# An antibody interface with AF_2093

The target is the uncharacterized protein AF_2093 from Archaeoglobus fulgidus.

Target sequence: MDVEIVEELSKMLAGRKAVTEEEIRRKAIRCALKIMGARLVGIDAELIEDVTCSLIDCPITLKSLHFSEKVKIGDVLFYHPHVIKPEKEDFEQAYFEYKQSKKFLDAFDIMREVTDRFFEGYEAEGRYMRKYTKDGRNYYAFFSTIDDTFEDVDIHLRMVDEVDGDYVVIVPTENELNPFLKFFKQYSEDAKRAGLKIWVVNPDEKTIDPFIGYPKDFRLLKGFKN

Starting antibody Fv, numbered sequentially along each chain: VH: EVQLVESGGGLVKPGGSLRLSCAASGFTFRGYWMSWVRQAPGKGLEWVGRIKTKQDGGTTDYAAPVKGRFTISRDDSKNTLYLQMNSLKTEDTAVYYCTRSYAVHKGWPLDYWGQGTLVTVSS VL: DIVMTQSPDSLAVSLGERATINCKSSQSVLYSVSEQNTLAWYQQKPGQPPKLLMYWASNLEKGVPDRFSGSGSGAEFTLTISSLQAEDVAIYYCQQYYSTYTFGGGTKVEIK

A model of the two together, with the target as the first chain:
Amino acid sequence: MDVEIVEELSKMLAGRKAVTEEEIRRKAIRCALKIMGARLVGIDAELIEDVTCSLIDCPITLKSLHFSEKVKIGDVLFYHPHVIKPEKEDFEQAYFEYKQSKKFLDAFDIMREVTDRFFEGYEAEGRYMRKYTKDGRNYYAFFSTIDDTFEDVDIHLRMVDEVDGDYVVIVPTENELNPFLKFFKQYSEDAKRAGLKIWVVNPDEKTIDPFIGYPKDFRLLKGFKN
Amino acid sequence: EVQLVESGGGLVKPGGSLRLSCAASGFTFRGYWMSWVRQAPGKGLEWVGRIKTKQDGGTTDYAAPVKGRFTISRDDSKNTLYLQMNSLKTEDTAVYYCTRSYAVHKGWPLDYWGQGTLVTVSS
Amino acid sequence: DIVMTQSPDSLAVSLGERATINCKSSQSVLYSVSEQNTLAWYQQKPGQPPKLLMYWASNLEKGVPDRFSGSGSGAEFTLTISSLQAEDVAIYYCQQYYSTYTFGGGTKVEIK
Repeated sequence: MDVEIVEELSKMLAGRKAVTEEEIRRKAIRCALKIMGARLVGIDAELIEDVTCSLIDCPITLKSLHFSEKVKIGDVLFYHPHVIKPEKEDFEQAYFEYKQSKKFLDAFDIMREVTDRFFEGYEAEGRYMRKYTKDGRNYYAFFSTIDDTFEDVDIHLRMVDEVDGDYVVIVPTENELNPFLKFFKQYSEDAKRAGLKIWVVNPDEKTIDPFIGYPKDFRLLKGFKN
Repeated sequence: EVQLVESGGGLVKPGGSLRLSCAASGFTFRGYWMSWVRQAPGKGLEWVGRIKTKQDGGTTDYAAPVKGRFTISRDDSKNTLYLQMNSLKTEDTAVYYCTRSYAVHKGWPLDYWGQGTLVTVSS
Repeated sequence: DIVMTQSPDSLAVSLGERATINCKSSQSVLYSVSEQNTLAWYQQKPGQPPKLLMYWASNLEKGVPDRFSGSGSGAEFTLTISSLQAEDVAIYYCQQYYSTYTFGGGTKVEIK
């Protein structure tokens, strides 16, 4: 399990000379989704920490990248391979990814709080893939960003058919609408046809709204007011 | 390819005002702190001021000789940096360069410079 | 303000010979936690804007020939041109970016 995720994450980070722990965590969550598929509720904090540590501290496969060296620039801690001296452009790329990753990670607890409130009365299980159960009905919520959802759309389309119940991707608002418009233009018809749901949380107002798709359970529609 | 193109320079009398523009292209403008640096004819380089990104608060810093007289602003929708110069003095005569640094709190260099625009303040 | 002092003010060097430019800051420009010297070197040819040569004291900017090198730490820095070429005739500036920005006075390099 961990080996496959670590190998997939190493492919995703191939060619990178500098990264942050935050980027590794965000991308580990995405790789875990890709590899675990139907076992989505097993994506938890311990799994993500183990995968992250494997790239930084103790590689568990010969195909793993190893970002063993640290350098702090400003308030940000960067990691790089032992024999590589990154250039400022490598740190610029890593910092761009860090800002996106930190935005997601900072919003994650709020997105979970808002989603838990939306599913008040359901039993909740899991962290990054969160399963809500009531009266034999299951909803699987995966937390991501709209940009990552765009890159992973084929995985999410597959997940709609793999879970026993409904599948929804929860994403935070963005500073600009362009990422949402890009997704809508390219994938809205495919997503609607497949039954993929994408709901948007505003972390500041603590609201949730549908971007694509509504719940099949009519009684849940009231929750979009929160 | 990164481009920074300054405009708006010219001749102005002491006490006058002038607004410089810097049009940016070839990079994600909103991710960079922007600076103005000037060079009087035959003299060295002098930093004028800097504006941070919106994400970092959009705040400005100025060199002492221009503080209170010059105002830096940016329009991220137009990829444009501005320098409003008021109460101009003859010692403000210089070529004004637009330059950028990647938006990290400390420790990034000014890595690309425009061609500059000449401001002449004389009676 | 951090004052940057360059020496010499001008330097005449024969083609193929070594040119050495010194820069001193009035206080350390080293971020001790990261061990990064926030010092840059710029080249300015007649009629052109400044061009970044080096950053973090010793890191060569992309596209700059490897005959340029930088050394030093804290408050004292050196730019070296190992074998001067005709196209290296320029004014060279050091610059700190530890706290806002200040530039050295410049060093004019000429062919002897």

All structures here are computer models, and every effect on binding is predicted from them rather than measured.

## CDR-H2 and the VL surface

What happens when VH Q55->M replaces a polar amide in CDR-H2 with a flexible, nonpolar side chain?

Prediction: Affinity is computed to be lower than for the start, which remains the working design. Neither antibody can be placed reliably on the target, so contacts cannot explain the difference.

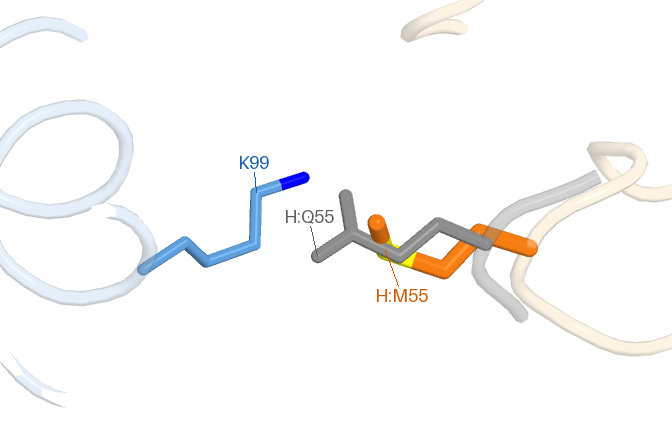
VH Q55->M is shown with target K99, with the old side chain gray, the new one orange and the target blue. Each close-up shows one of several predicted models, with close polar atoms joined by dashes; the text follows the consensus of the predictions, so the two can differ.

How about VL S34->Q in CDR-L1 together with VL Y55->D in the framework?

Prediction: This mutant also has lower predicted affinity and is set aside. One replacement lengthens a polar side chain and the other trades a ring for an acid, but the binding geometry is still uncertain and neither can be singled out.

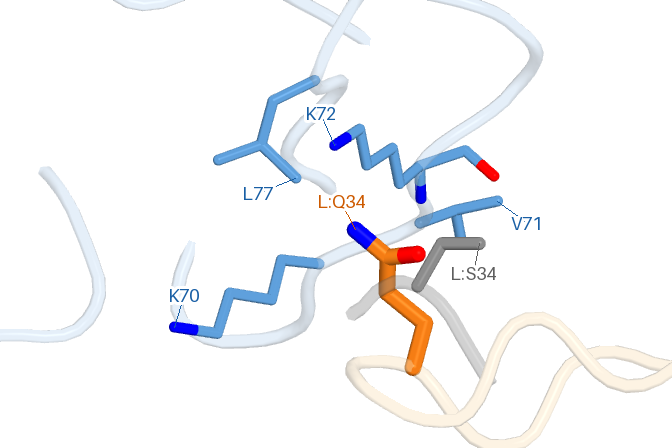
VL S34->Q appears with target K70, V71, K72 and L77, the old binder overlaid on the new pose.

Suppose we combine VH Q55->E with VL T38->Y in CDR-L1. Which way does it go?

Prediction: Modelled affinity is higher, and both replacements enter the working design. A well-defined pose emerges, with VH E55 forming a salt bridge to K99 on a target helix, and VL Y38 hydrogen bonding to the backbone of G74 in a target loop. Glutamate supplies a charge that glutamine and methionine lack, while tyrosine reaches farther than threonine. Either or both could account for the gain.

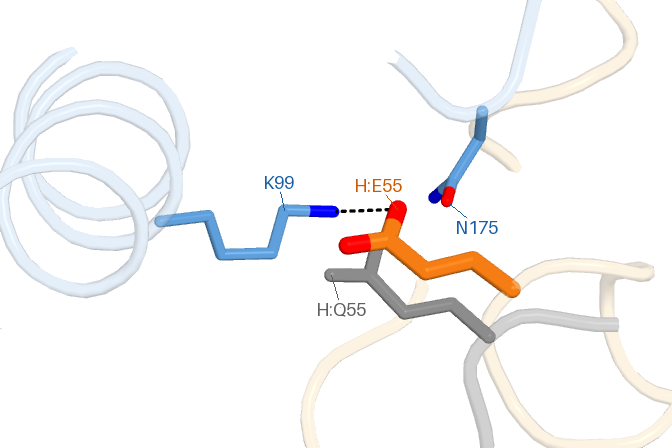
VH Q55->E is drawn with target K99 and N175.

## CDR-L1 and CDR-H1

On this new background, what does VL S34->Q do alone?

Prediction: Expected affinity is far lower, so serine stays. VL S34 rests against K72 and I73 on a target strand, and with glutamine the antibody loses its defined placement. The longer, neutral side chain may be hard to accommodate there.

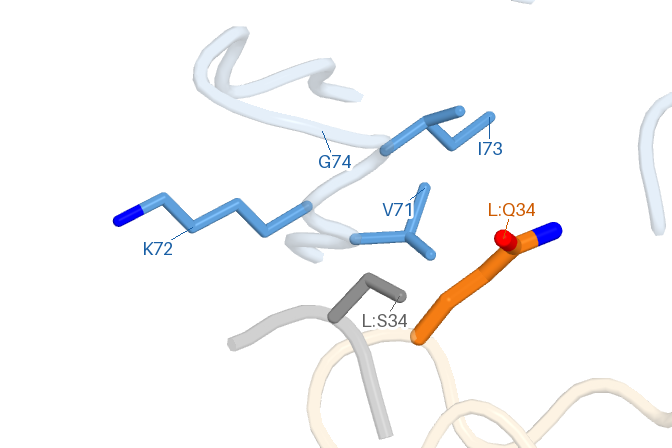
VL S34->Q is shown with target V71, K72, I73 and G74.

What follows from exchanging one aromatic ring for another in CDR-L1, with VL Y31->H?

Prediction: The mutant has much lower predicted affinity and is dropped. VL Y31 lies against target G74 and hydrogen bonds to target D75, whereas the histidine version has no dependable pose. A shorter side chain may be unable to cover the glycine and reach the aspartate at once.

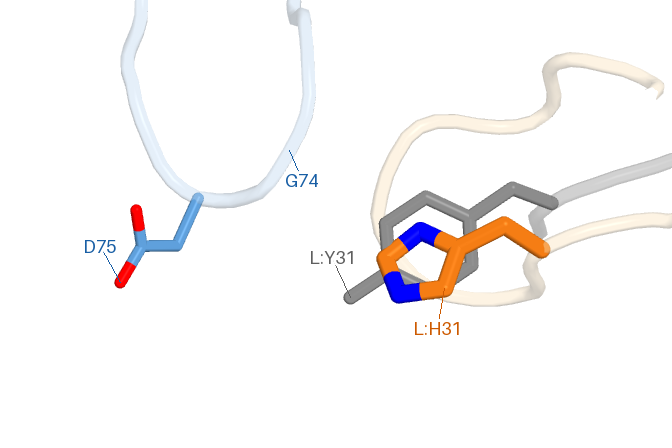
VL Y31->H appears with target G74 and D75.

And what of VH Y32->N, which puts a small amide in CDR-H1?

Prediction: Again computed affinity is far lower, and tyrosine is kept. VH Y32 only grazes target E92, yet the mutant cannot be positioned with confidence. That faint contact does not explain so large a loss, though the ring might help support the neighboring antibody loops.

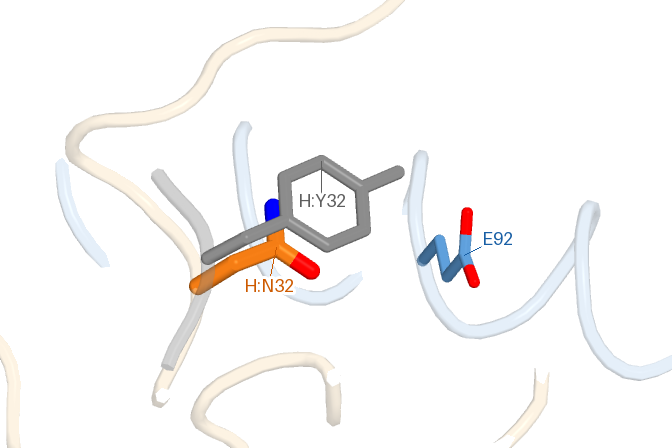
VH Y32->N is drawn with target E92.

Back in CDR-L1, how does VL S34->N, a shorter amide than glutamine, compare with serine?

Prediction: Modelled affinity is much lower, leaving the working design as it is. Serine's fit against target K72 and I73 gives way to an uncertain pose. Glutamine's length is therefore unlikely to be the whole story at this position.

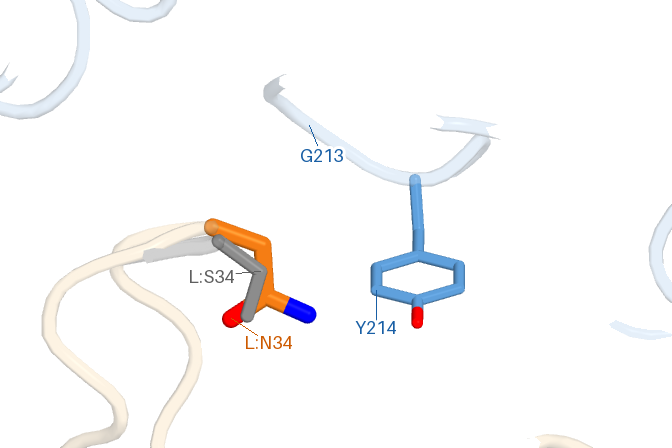
VL S34->N is shown with target G213 and Y214, the old binder superimposed on the new pose.

What would you expect from an acid at the same position, VL S34->D?

Prediction: Affinity is predicted to be far higher, and aspartate joins the working design. VL D34 keeps serine's packing against target K72 and I73, extends it to G74, and hydrogen bonds to the G74 backbone. Nearby, VL Q36 gains a hydrogen bond to the backbone of target K72.

Aspartate and asparagine are nearly the same size, so their opposite outcomes suggest that chemistry decides. A carboxylate readily accepts a hydrogen bond from a backbone NH, and its negative charge may suit the neighborhood of target K72.

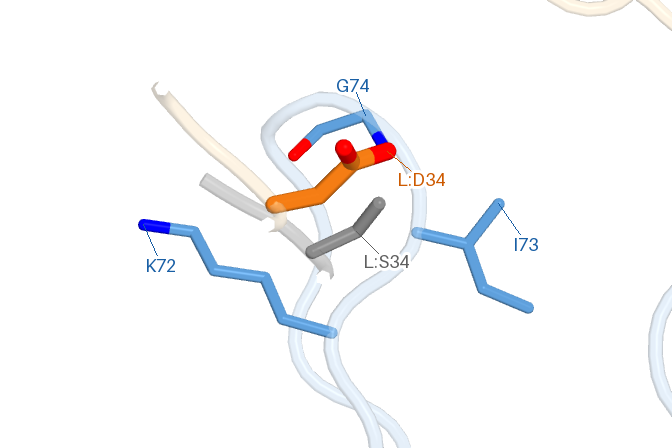
VL S34->D appears with target K72, I73 and G74.

## CDR-L2 alongside the other loops

Next, what comes of pairing VL D34->R with VL W56->Y in CDR-L2?

Prediction: The pair gives much lower predicted affinity, and neither replacement is kept. In the working design, VL D34 engages target K72 through G74, while VL W56 sits against the hydrophobic target residues I73 and F91. The mutant has no trustworthy placement. Reversing the charge or shrinking the ring could each be costly, but this comparison cannot separate them.

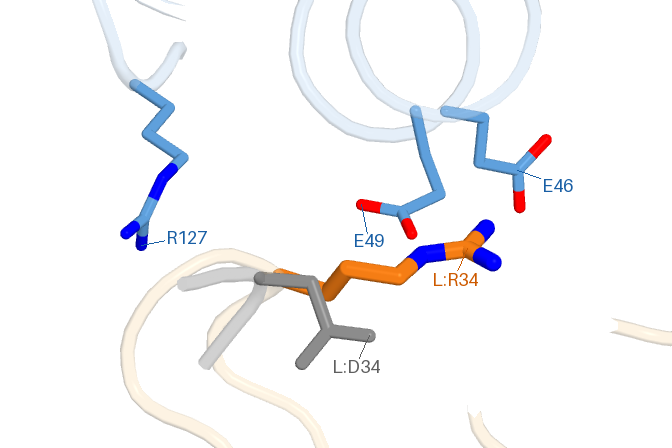
VL D34->R is drawn with target E46, E49 and R127, the old binder overlaid on the new pose.

What if VH E55->D shortens the CDR-H2 acid while VL N59->Y adds a ring to CDR-L2?

Prediction: Computed affinity is about the same, and the working design stands. VH D55 hydrogen bonds to target N175 in place of glutamate's salt bridge to target K99. VL Y59 packs against target K85, which asparagine only brushes. Packing also appears between VH K54 and target E176, VH K106 and target G74, and VL Q36 and target I73. These additions may simply offset the lost salt bridge.

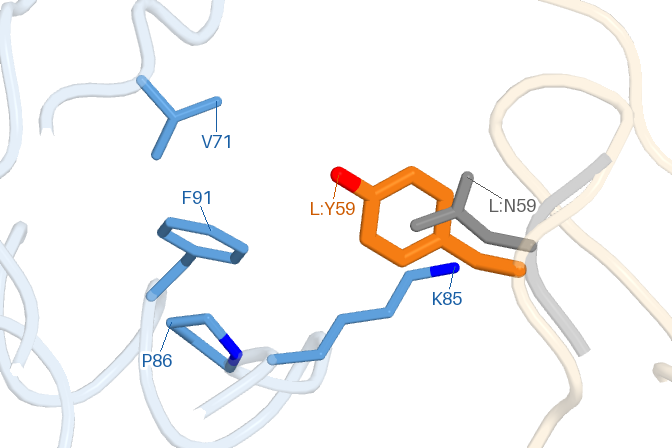
VL N59->Y is shown with target V71, K85, P86 and F91.

Where does a mutant with VL V33->S in CDR-L1 and VL N59->Q land?

Prediction: Its modelled affinity is higher, so both replacements carry forward. VL V33 makes only glancing contact with target K72, G74 and D75, whereas serine hydrogen bonds to K72 and D75. At VL position 59, a faint contact with target K85 becomes a faint contact with P86 and E87. VL Q36 gives up its backbone hydrogen bond to target K72 and packs against I73.

A hydroxyl plausibly suits this charged patch better than valine's methyl groups do, although the serine's contribution is not isolated from the glutamine's.

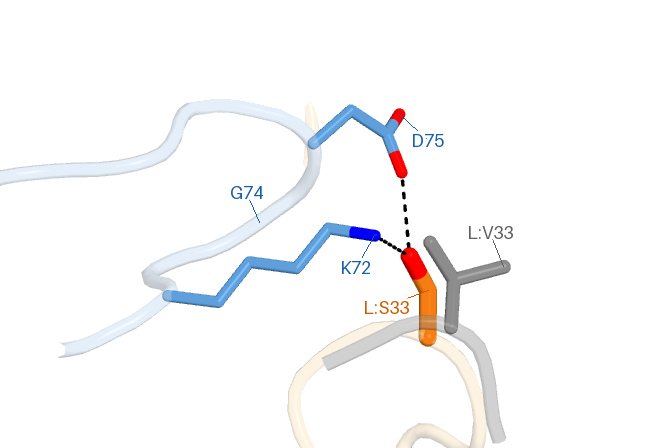
VL V33->S appears with target K72, G74 and D75.

## CDR-L1 and the VL framework

How does the design respond when VL Y31->T and VL Y55->Q turn two tyrosines into smaller polar residues?

Prediction: Expected affinity is far lower, and both tyrosines stay. VL Y31 covers target G74 and D75 and hydrogen bonds to D75. VL Y55, though a framework residue, lies against target K88 and hydrogen bonds to its backbone. Without them, the pose is unresolved. Each ring seems to provide packing while positioning a hydroxyl, but their shares of the loss are unknown.

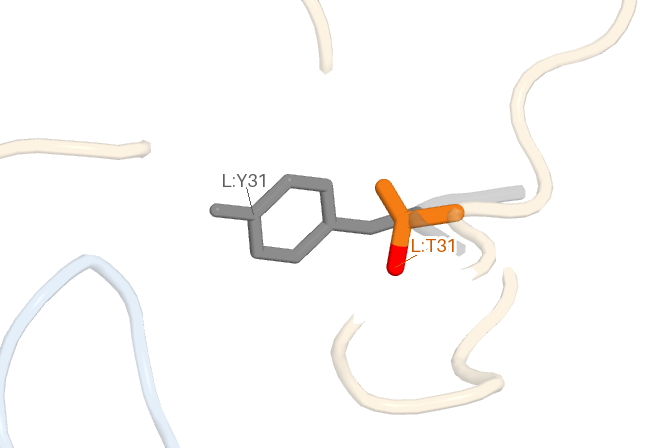
VL Y31->T is shown with the old binder superimposed on the new pose and no target residue near enough to draw.

What if VL Y31->T comes with VL D34->Q instead?

Prediction: Affinity is computed to be much lower than for the working design, which is retained. This time the mutant's contacts can be read. VL T31 makes no consistent contact, and VL Q34 keeps only the packing against target K72, losing I73 and G74 along with the backbone hydrogen bond. VL S33 also loses its bond to target D75.

Elsewhere, VH W108 exchanges packing against target K88 for F78, VL W56 picks up target K88, and VL Q59 picks up target K85. VH D111 no longer sits near the like charge of target E89. These shifts apparently fail to make up for what CDR-L1 loses.

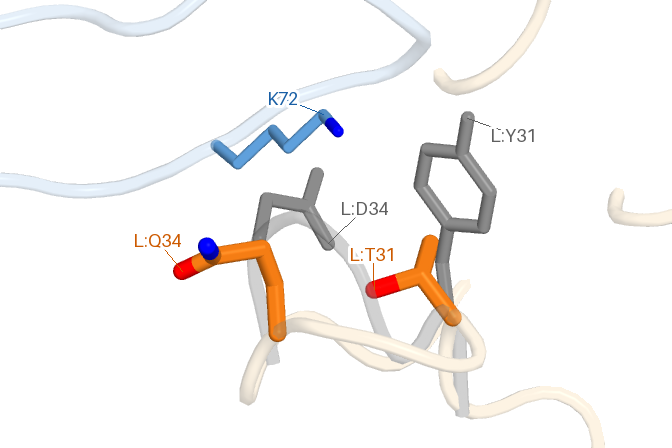
VL D34->Q and VL Y31->T are drawn with target K72, the old binder overlaid on the new pose.

What does VL D34->R do by itself?

Prediction: Modelled affinity is far lower, so aspartate remains. Its packing and backbone hydrogen bond are replaced by an unreliable pose, showing that this change is costly even with VL W56 intact. Arginine is long and positive, and its side chain cannot accept that hydrogen bond, which probably makes it a poor partner for target K72 and G74.

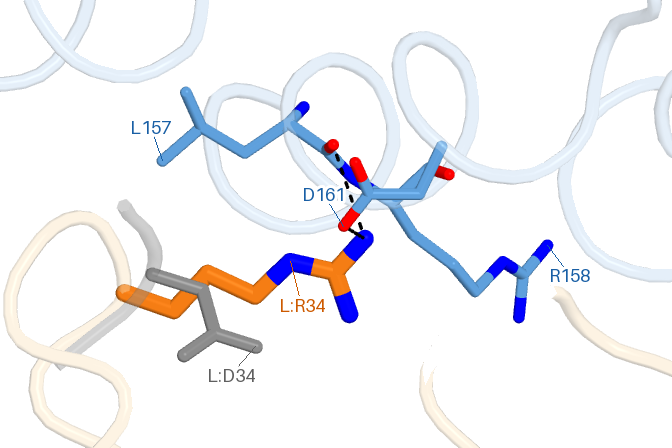
VL D34->R appears with target L157, R158 and D161, the old binder superimposed on the new pose.

## The whole interface

The best design overall carries VH Q55->E with VL V33->S, S34->D, T38->Y and N59->Q. Its predicted affinity is far higher than the start's, and its interface is modelled with confidence.

Final sequence: VH: EVQLVESGGGLVKPGGSLRLSCAASGFTFRGYWMSWVRQAPGKGLEWVGRIKTKEDGGTTDYAAPVKGRFTISRDDSKNTLYLQMNSLKTEDTAVYYCTRSYAVHKGWPLDYWGQGTLVTVSS VL: DIVMTQSPDSLAVSLGERATINCKSSQSVLYSSDEQNYLAWYQQKPGQPPKLLMYWASQLEKGVPDRFSGSGSGAEFTLTISSLQAEDVAIYYCQQYYSTYTFGGGTKVEIK

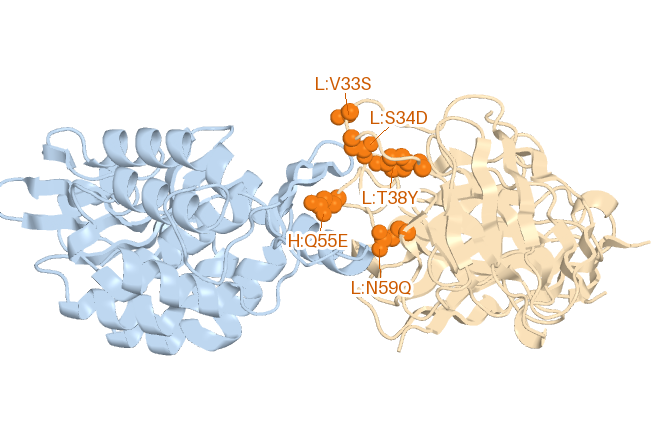
The final complex is shown with the target pale blue, the binder pale orange and side chains that differ from the start as orange spheres.

So what does this target want? Along target K72 to D75, the predictions favor a CDR-L1 that combines close packing with hydrogen bonds. The clearest cases are a short acid at VL 34 and tyrosine at VL 31. Serine at VL 33 and tyrosine at VL 38 have support only from paired replacements.

Around target I73 and the helical residues K88, F91, E92 and Y95, the model places aromatic and nonpolar side chains: VH Y102, V104, W108 and P109, with VL Y55 and W56. Complementary charges complete the site, pairing VH E55 with target K99, VH K54 with target E176, VL K62 with target E87, and both VH D111 and VL E61 with target K88. Most of these positions are never varied, so their roles rest on modelled contacts.

The predictions disfavor amides or arginine at VL 34, histidine at VL 31 and asparagine at VH 32. Mutants that remove VL Y55 or place threonine at VL 31 also fare poorly, though always alongside another change, so the safer predicted choice is to keep those tyrosines.